# Side-chain preferences of a nanobody modelled against holo-[acyl-carrier-protein] synthase

Holo-[acyl-carrier-protein] synthase activates acyl carrier protein by attaching a phosphopantetheine arm to it. The site examined here was a largely helical surface bearing aromatic, aliphatic and charged side chains.

Target sequence: MKQYLGVDIIEISRIEKAIDRWGDAFLDRIFTPAEKEKYRNRPESLAARFAAKEAAVKALGCNEIIYRDIEIVADAGKRPEISLTGRAEVFARDLGIANLAVSLSHSRDYAVAVVSGFS

Starting nanobody sequence: QVQLVESGGGLVQPGGSLRLSCAASGFTFSYYPMIWVRQAPGKGPEWIAYIYGTPTYFRDDSTKGRFTISRDNAKNTLYLQMTSLKPEDTALYYCARIHYEWMPTDYRGPGTQVTVSS

In silico complex, binder last:
Amino acid sequence: MKQYLGVDIIEISRIEKAIDRWGDAFLDRIFTPAEKEKYRNRPESLAARFAAKEAAVKALGCNEIIYRDIEIVADAGKRPEISLTGRAEVFARDLGIANLAVSLSHSRDYAVAVVSGFS
Amino acid sequence: QVQLVESGGGLVQPGGSLRLSCAASGFTFSYYPMIWVRQAPGKGPEWIAYIYGTPTYFRDDSTKGRFTISRDNAKNTLYLQMTSLKPEDTALYYCARIHYEWMPTDYRGPGTQVTVSS
């Protein structure tokens, strides 16, 4: 059995600055349409999801995964989950990972995410 | 090794057109967003157009109606079609790759000079 782990921490202001500089080019590159619609006015939530996607890429060990293929799904009152499509799904399957677990948190200035998987 | 090499610049009269090319090698081109950046004399660098798939994006409206960004993933080539060129478009134009860590461009080419002058 092999454990895969990724962690990332990011300043929320970096997300705010990226939106100011790049607008929809940034949002559409990183976030799914569902994530963008739900969180475009919540920079702390966007930052946590960016950190989660970064952590997932680290856990999978592949720099050629596009971030929209990694979606953080969070229904009200439920634990966030990762949904993989495209190349991210293929890389996870090739590693024997059936599921990636995620946890998110933020403070005033920072967001953090941890991602874990087992094969 | 990642390489980006621009071509197609030159001297053109106001109102003219140019097509810039950026030949990419050393990486899986189709996986990466690409941008065009220009730097006018005495000015800082300015991103102008961004492409990954559809839609394409432009930093502002002053170039949106005159410039078109495109790519041919089979030929590993990025393009910038420029029309209705103005003297203020005079700049060094270079292409750059956007890394999956979102913001810094991680590789750029040496650029191709565009000069719009009568």
């Amino acid at each position: 059995m092999k454990q895969y782990l990724g962690v990332d921490i990011i300043e929320i202001s970096r997300i705010e600055k990226a939106i100011d500089r790049w607008g929809d080019a940034f949002l559409d590159r990183i976030f799914t349409p569902a994530e963008k619609e739900k969180y475009r006015n919540r920079p702390e939530s966007l930052a946590a999801r960016f950190a989660a996607k970064e952590a997932a890429v680290k856990a999978l060990g592949c720099n050629e995964i596009i971030y929209r293929d990694i979606e953080i799904v969070a229904d009200a009152g439920k634990r966030p989950e990762i949904s993989l499509t495209g190349r991210a799904e293929v890389f996870a399957r090739d590693l024997g990972i059936a599921n990636l677990a995620v946890s998110l948190s933020h403070s005033r200035d920072y967001a953090v995410a941890v991602v874990s998987g087992f094969s | 090794q990642v390489q980006l090499v621009e071509s197609g610049g030159g001297l053109v009269q106001p109102g003219g057109s140019l097509r810039l090319s950026c030949a990419a090698s050393g990486f899986t081109f189709s996986y990466y967003p690409m941008i065009w950046v220009r730097q006018a004399p005495g000015k800082g660098p300015e991103w102008i157009a961004y492409i990954y798939g559809t839609p394409t994006y432009f930093r502002d409206d002053s170039t949106k109606g005159r410039f078109t960004i495109s790519r041919d993933n089979a030929k590993n080539t990025l393009y910038l079609q420029m029309t209705s060129l103005k003297p203020e478009d005079t700049a060094l134009y270079y292409c750059a790759r956007i890394h999956y860590e979102w913001m810094p461009t991680d590789y750029r080419g040496p650029g191709t000079q565009v000069t719009v002058s009568s």

All structures and binding effects described here were predicted, and none was measured. Residues were numbered sequentially along each chain, without an antibody numbering scheme. Each trial mutated the best binder so far, termed the reference, and was compared with it.

## 1. E101→P

In the binder's CDR3 loop, E101 lay against the similarly charged target E54. The predicted effect of E101→P on binding, judged against the starting design, was a large improvement, and the variant became the reference. Proline rested on target F50, while binder Y100 gained contacts with target R29, I30 and the Y67 backbone. Relief of charge repulsion probably contributed, perhaps aided by a stiffer loop.

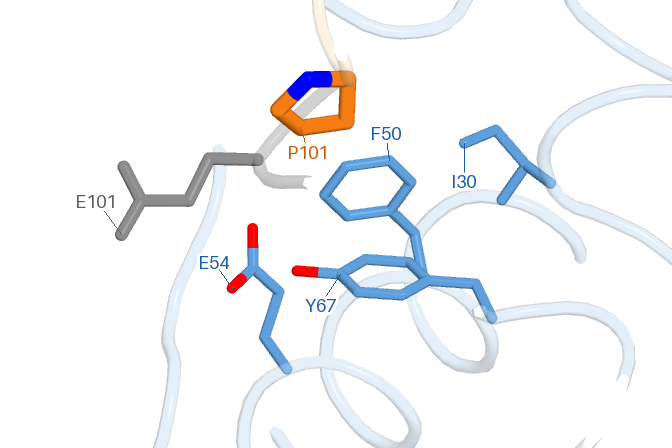
E101→P beside target I30, F50, E54 and Y67, with the old side chain gray, the new one orange and target residues blue. Dashes in these pictures mark polar contacts in a single prediction; the description keeps to bonds found in a majority of the models.

## 2. Y57→H/P101→I

Binder Y57, in CDR2, covered target D24, A25 and D28 and hydrogen-bonded to D28, while binder P101 touched target F50. Y57→H/P101→I was expected to lower affinity sharply and was discarded. No reliable bound arrangement emerged, and the two mutations' contributions could not be separated.

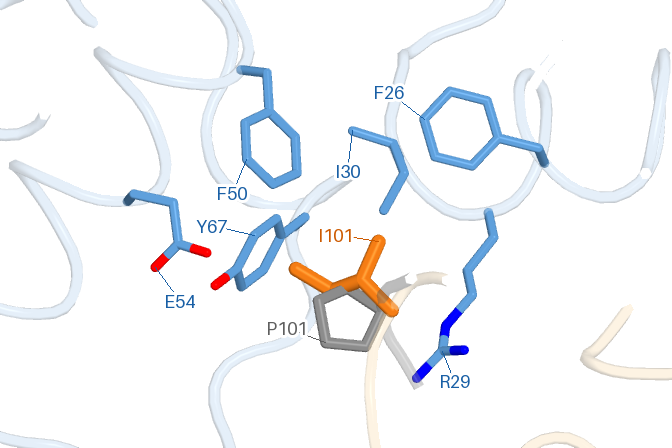
P101→I among target F26, R29, I30, F50, E54 and Y67.

## 3. Y31→K

In the reference, CDR1 residue Y31 had no persistent target contact. Y31→K was a probable wash for predicted binding and was not retained. Lysine likewise found no partner, suggesting a peripheral position, although some CDR3 contacts shifted.

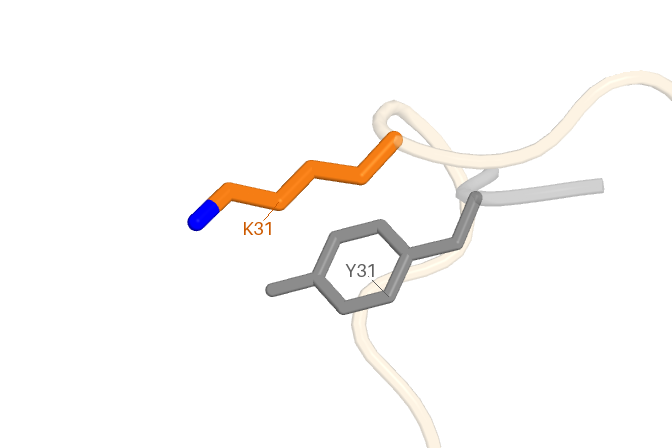
Y31→K, with no target residue near enough to be drawn.

## 4. P101→Q

Glutamine replaced the CDR3 proline resting on target F50. Judged against the reference, the computed effect was a reduction in binding, so proline stayed. Glutamine touched target Y67 instead, and binder Y100 lost its packing against target R29 and I30 and its bond to the Y67 backbone. A longer, flexible side chain may have fitted this space less well.

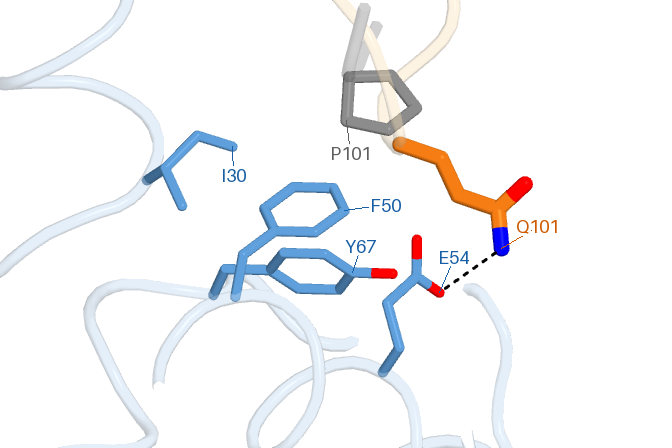
P101→Q beside target I30, F50, E54 and Y67.

## 5. Y100→D

Binder Y100, in CDR3, lay against target R29, I30 and Y67 and hydrogen-bonded to the Y67 backbone. Y100→D was expected to leave affinity about intact, and the reference stood. Aspartate only grazed target R29, which suggested that the tyrosine's contacts had provided little net benefit.

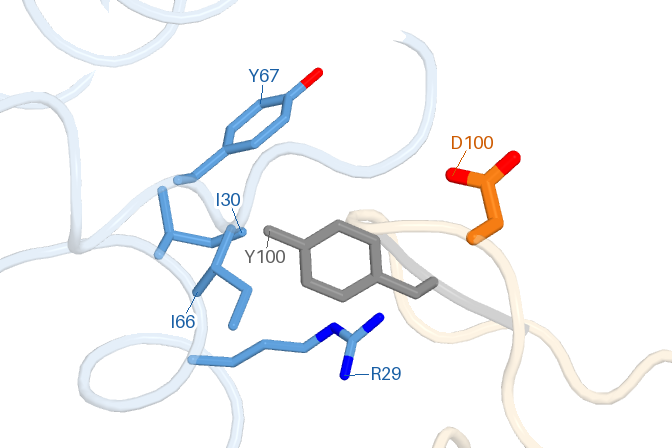
Y100→D beside target R29, I30, I66 and Y67.

## 6. Y100→G

Y100→G removed the same binder side chain from its place against target R29, I30 and Y67. The prediction was a probable improvement in binding, and glycine was carried forward. Its backbone hydrogen-bonded to target R29, which also gained contact with binder M103 while losing binder Y52. Glycine permits backbone angles that other residues disfavor, and may have let the loop settle more comfortably.

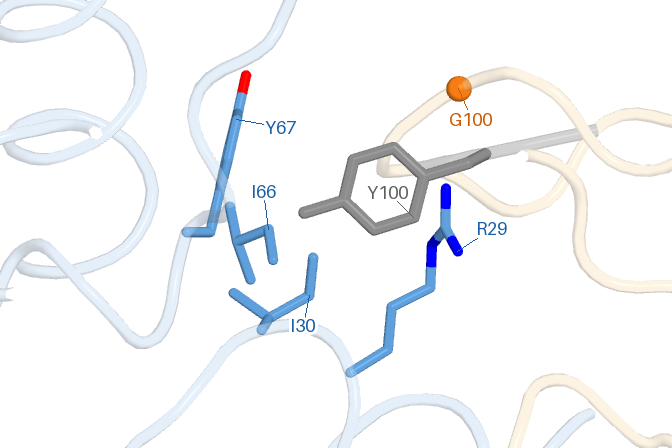
Y100→G beside target R29, I30, I66 and Y67.

## 7. T105→V

T105→V exchanged a hydroxyl for a methyl group at a CDR3 position without sustained target contact. Its modelled effect on binding was a large reduction, and threonine was kept. Valine also stayed clear of the target, but binder G100 lost its bond to target R29, and binder P101 moved from target F50 and Y67 to W22 and F26. The hydroxyl may therefore have supported the loop's shape.

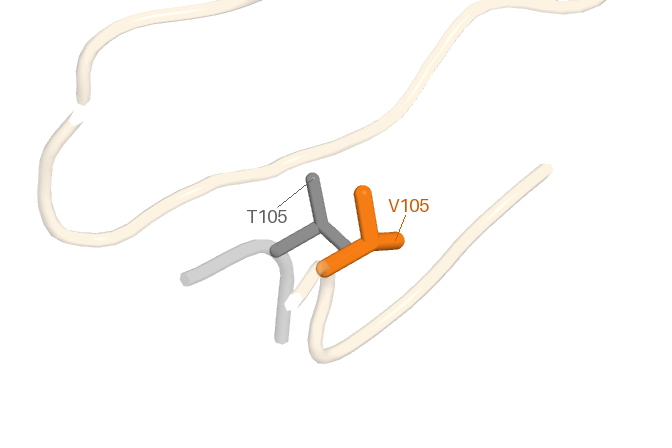
T105→V, with no target residue within drawing range.

## 8. Y57→K

Lysine replaced the CDR2 tyrosine lying across target D24, A25 and D28. Y57→K was expected to lower affinity greatly and was rejected. The binder could not be placed with confidence. Although the nearby target residues included acids, a positive charge apparently could not substitute for the ring and its hydroxyl.

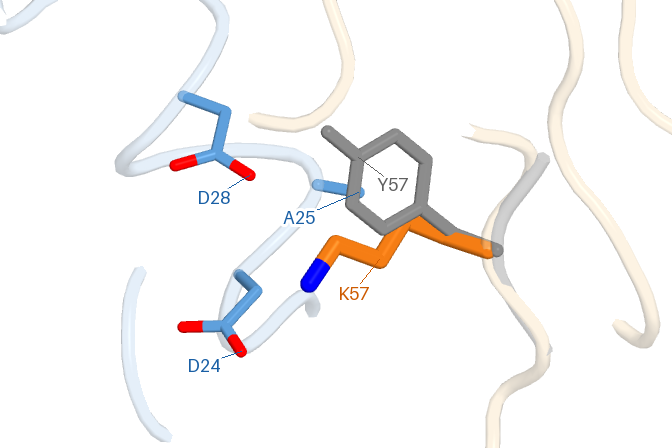
Y57→K laid onto the earlier design's pose, beside target D24, A25 and D28.

## 9. Y57→V

Y57→V put a short, branched side chain where the binder's tyrosine had reached target D24, A25 and D28. A severe impairment of binding was predicted, and tyrosine remained. Again, no dependable complex was obtained. Hydrophobicity alone seemed insufficient, plausibly because valine offered neither a broad face nor a side-chain hydrogen bond.

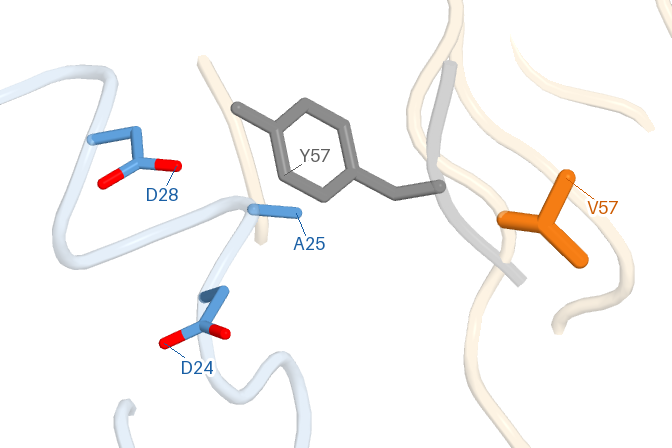
Y57→V superimposed on the earlier design's pose, beside target D24, A25 and D28.

## 10. P101→S

In the current reference, binder P101 touched target F50 and Y67. The computed effect of P101→S on binding was neutral, and proline was retained. Serine preserved both contacts and hydrogen-bonded to target E54. Small size and lack of charge thus appeared more important than proline's rigidity.

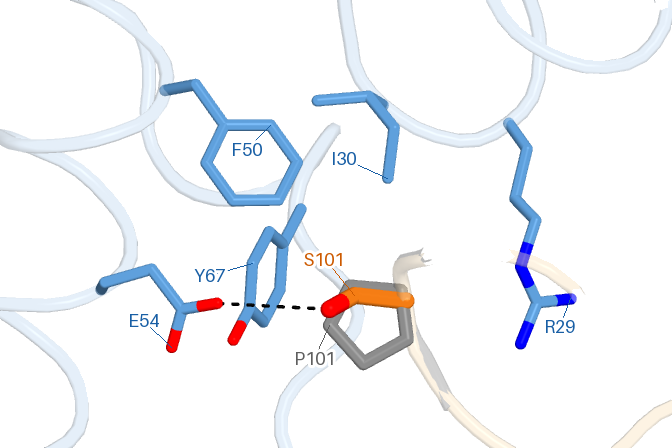
P101→S among target R29, I30, F50, E54 and Y67.

## 11. Y50→E/G100→Y

Binder Y50, in CDR2, rested on target A25, and the backbone of binder G100 bonded to target R29. Y50→E/G100→Y was expected to lower affinity and was not adopted. The binder sat differently, with E50 forming a salt bridge to target R29 and the restored tyrosine making no stable contact. Reversing the earlier glycine mutation may have contributed, but the glutamate's own effect was unresolved.

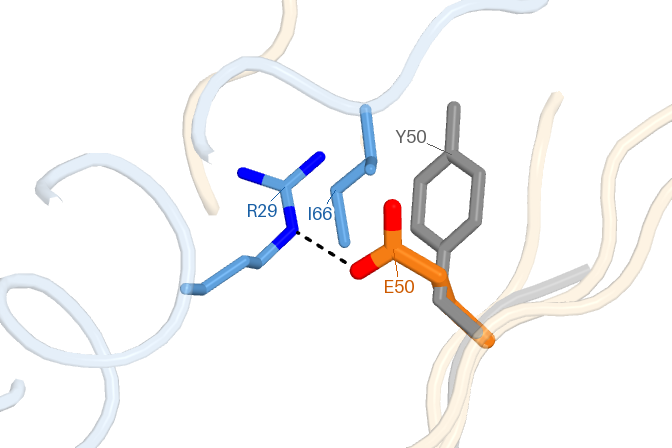
Y50→E beside target R29 and I66, with the old binder laid onto the new pose.

## 12. P101→S/M103→G

Within CDR3, P101 contacted target F50 and Y67, and M103 lay among target W22, A25, F26 and R29. For P101→S/M103→G, modelling indicated a major impairment of binding, and the pair was dropped. No well-defined complex emerged. Because serine alone had been neutral, loss of methionine's hydrophobic packing was the likely cause.

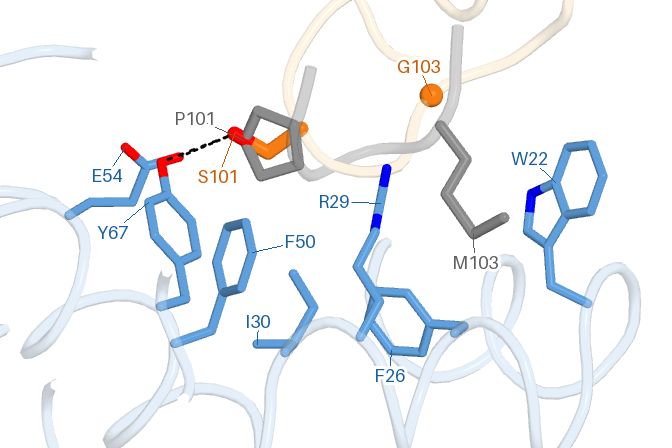
P101→S/M103→G among target W22, F26, R29, I30, F50, E54 and Y67.

## 13. I98→E

CDR3 residue I98 made only glancing contact with target W22 and R29. The predicted effect of I98→E on binding was a large reduction, so isoleucine stayed. The binder's placement became uncertain, leaving no contacts to interpret. Possibly the charge was costly to bury or disturbed the base of the loop.

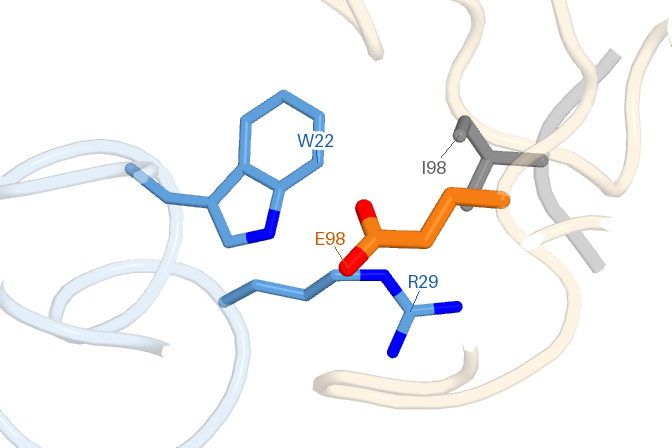
I98→E beside target W22 and R29.

## 14. W102→D

Binder W102, in CDR3, nestled among target I10, R14, I15, A18, F26 and F50. W102→D was expected to weaken binding greatly and was rejected. Aspartate formed a salt bridge with target R14 and still touched F50, but lost the remaining contacts. An ion pair apparently could not compensate for vacating a largely hydrophobic pocket.

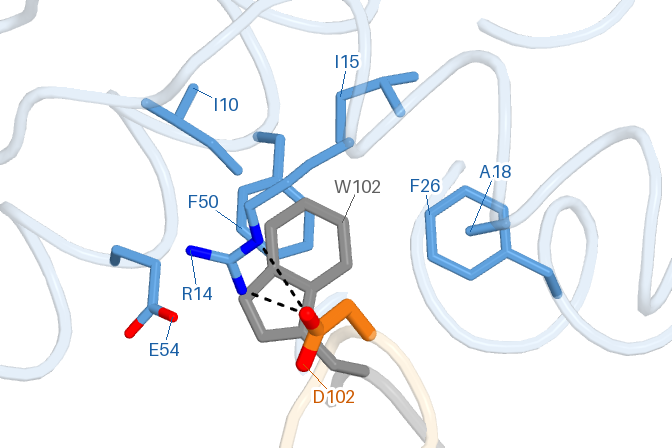
W102→D among target I10, R14, I15, A18, F26, F50 and E54.

## 15. Y31→K/H99→S

Binder Y31 had no lasting target contact, and H99, in CDR3, merely brushed target R29. Y31→K/H99→S gave a probable improvement in computed binding, and both mutations entered the reference. Their contacts were essentially unchanged and did not explain the gain. The earlier neutrality of Y31→K pointed toward serine, but that trial had used another reference, and H99→S was never tested alone.

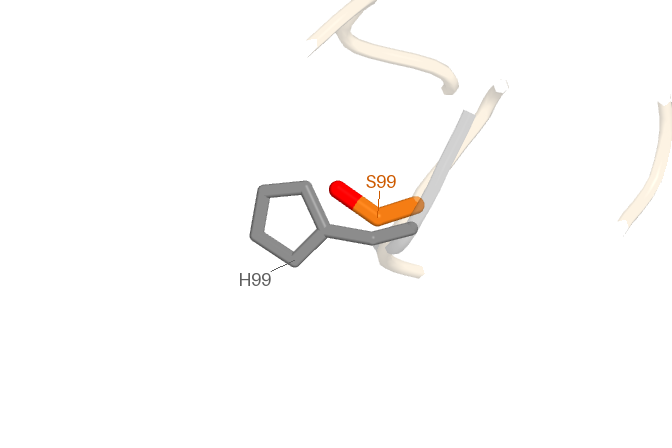
H99→S, with no target residue close enough to be shown.

## 16. P104→N

CDR3 residue P104 did not consistently touch the target. The modelled effect of P104→N on binding was an improvement, and it was carried forward. Asparagine made no lasting contact either, and binder framework residue W47 ceased to pack against target R21. These contacts did not account for the gain, which may have reflected backbone freedom.

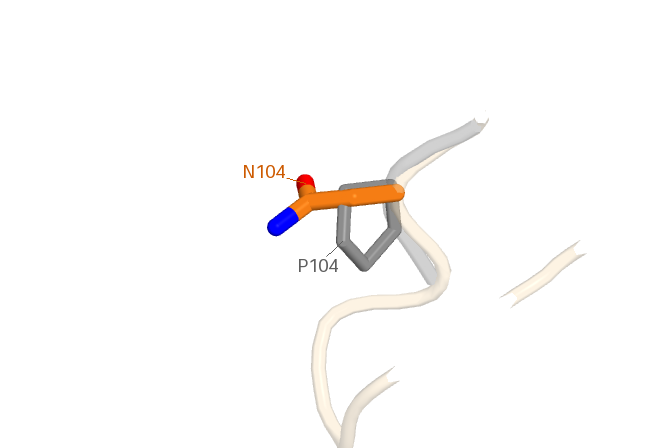
P104→N, with no target residue near enough to appear.

## 17. Y57→K/P101→D

Binder Y57 covered target D24, A25 and D28, while binder P101 met target F50 and Y67. Y57→K/P101→D was expected to lower affinity steeply, and the reference stood. Lysine kept the tyrosine's neighbors and formed a salt bridge with target D28. Aspartate touched target I30, F50 and Y67 and hydrogen-bonded to Y67, but brought negative charge near E54. Either mutation could have contributed, given the earlier results for binder K57 and E101.

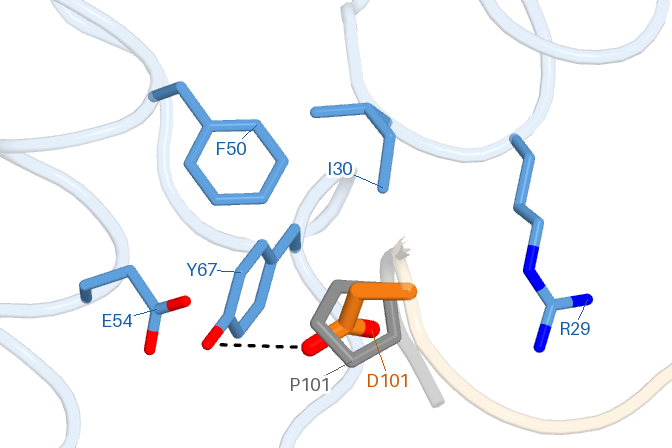
P101→D among target R29, I30, F50, E54 and Y67.

## 18. P101→K

P101→K introduced a positive charge where the binder's proline touched target F50 and Y67. The prediction was a probable impairment of binding, and proline was kept. Lysine maintained both contacts and added a salt bridge to target E54. As with glutamine, the cost of accommodating a long, flexible polar side chain may have outweighed its interactions.

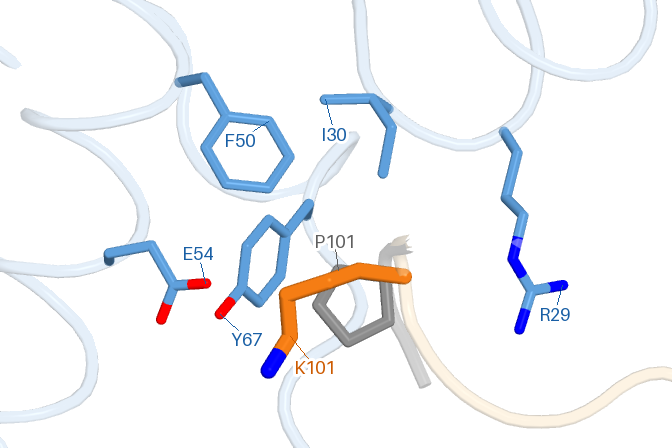
P101→K among target R29, I30, F50, E54 and Y67.

## The resulting design and the target's preferences

The best design was that of trial 16, carrying Y31→K/H99→S/Y100→G/E101→P/P104→N. It was predicted to bind far better than the start, with a confidently modelled interface.

Final sequence: QVQLVESGGGLVQPGGSLRLSCAASGFTFSKYPMIWVRQAPGKGPEWIAYIYGTPTYFRDDSTKGRFTISRDNAKNTLYLQMTSLKPEDTALYYCARISGPWMNTDYRGPGTQVTVSS

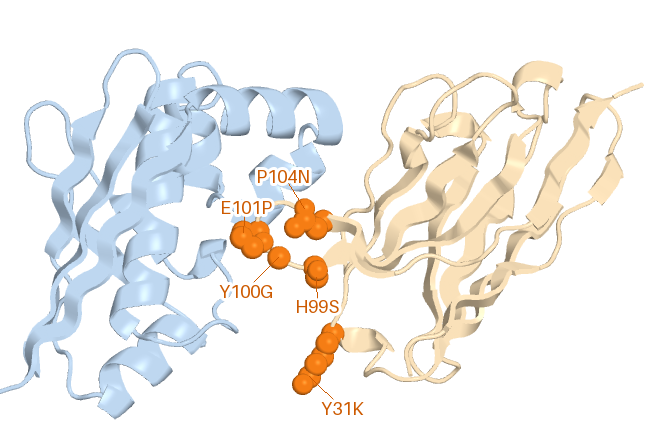
The whole final complex, with the target pale blue, the binder pale orange and side chains differing from the start as orange spheres.

The predictions favored a hydrophobic core in which binder W102 filled the pocket around target F26 and F50, and binder M103 and I98 lay against target W22. Binder I35 and W47 also met W22, although neither was varied, and binder Y50 rested on target A25. At binder position 57, they favored tyrosine, lying along the target helix and hydrogen-bonding to D28.

Elsewhere in CDR3, the predictions favored glycine at 100, a small uncharged residue such as proline or serine at 101, asparagine at 104 and threonine at 105. Serine at 99 was favored together with lysine at CDR1 position 31. They disfavored acidic or long side chains at 101, acids at 98 and 102, removal of the side chain at 103, valine at 105, and lysine or valine at 57. No variant that gained a salt bridge improved predicted binding, so close packing and a suitable loop shape appeared to matter more than pairing the target's charges.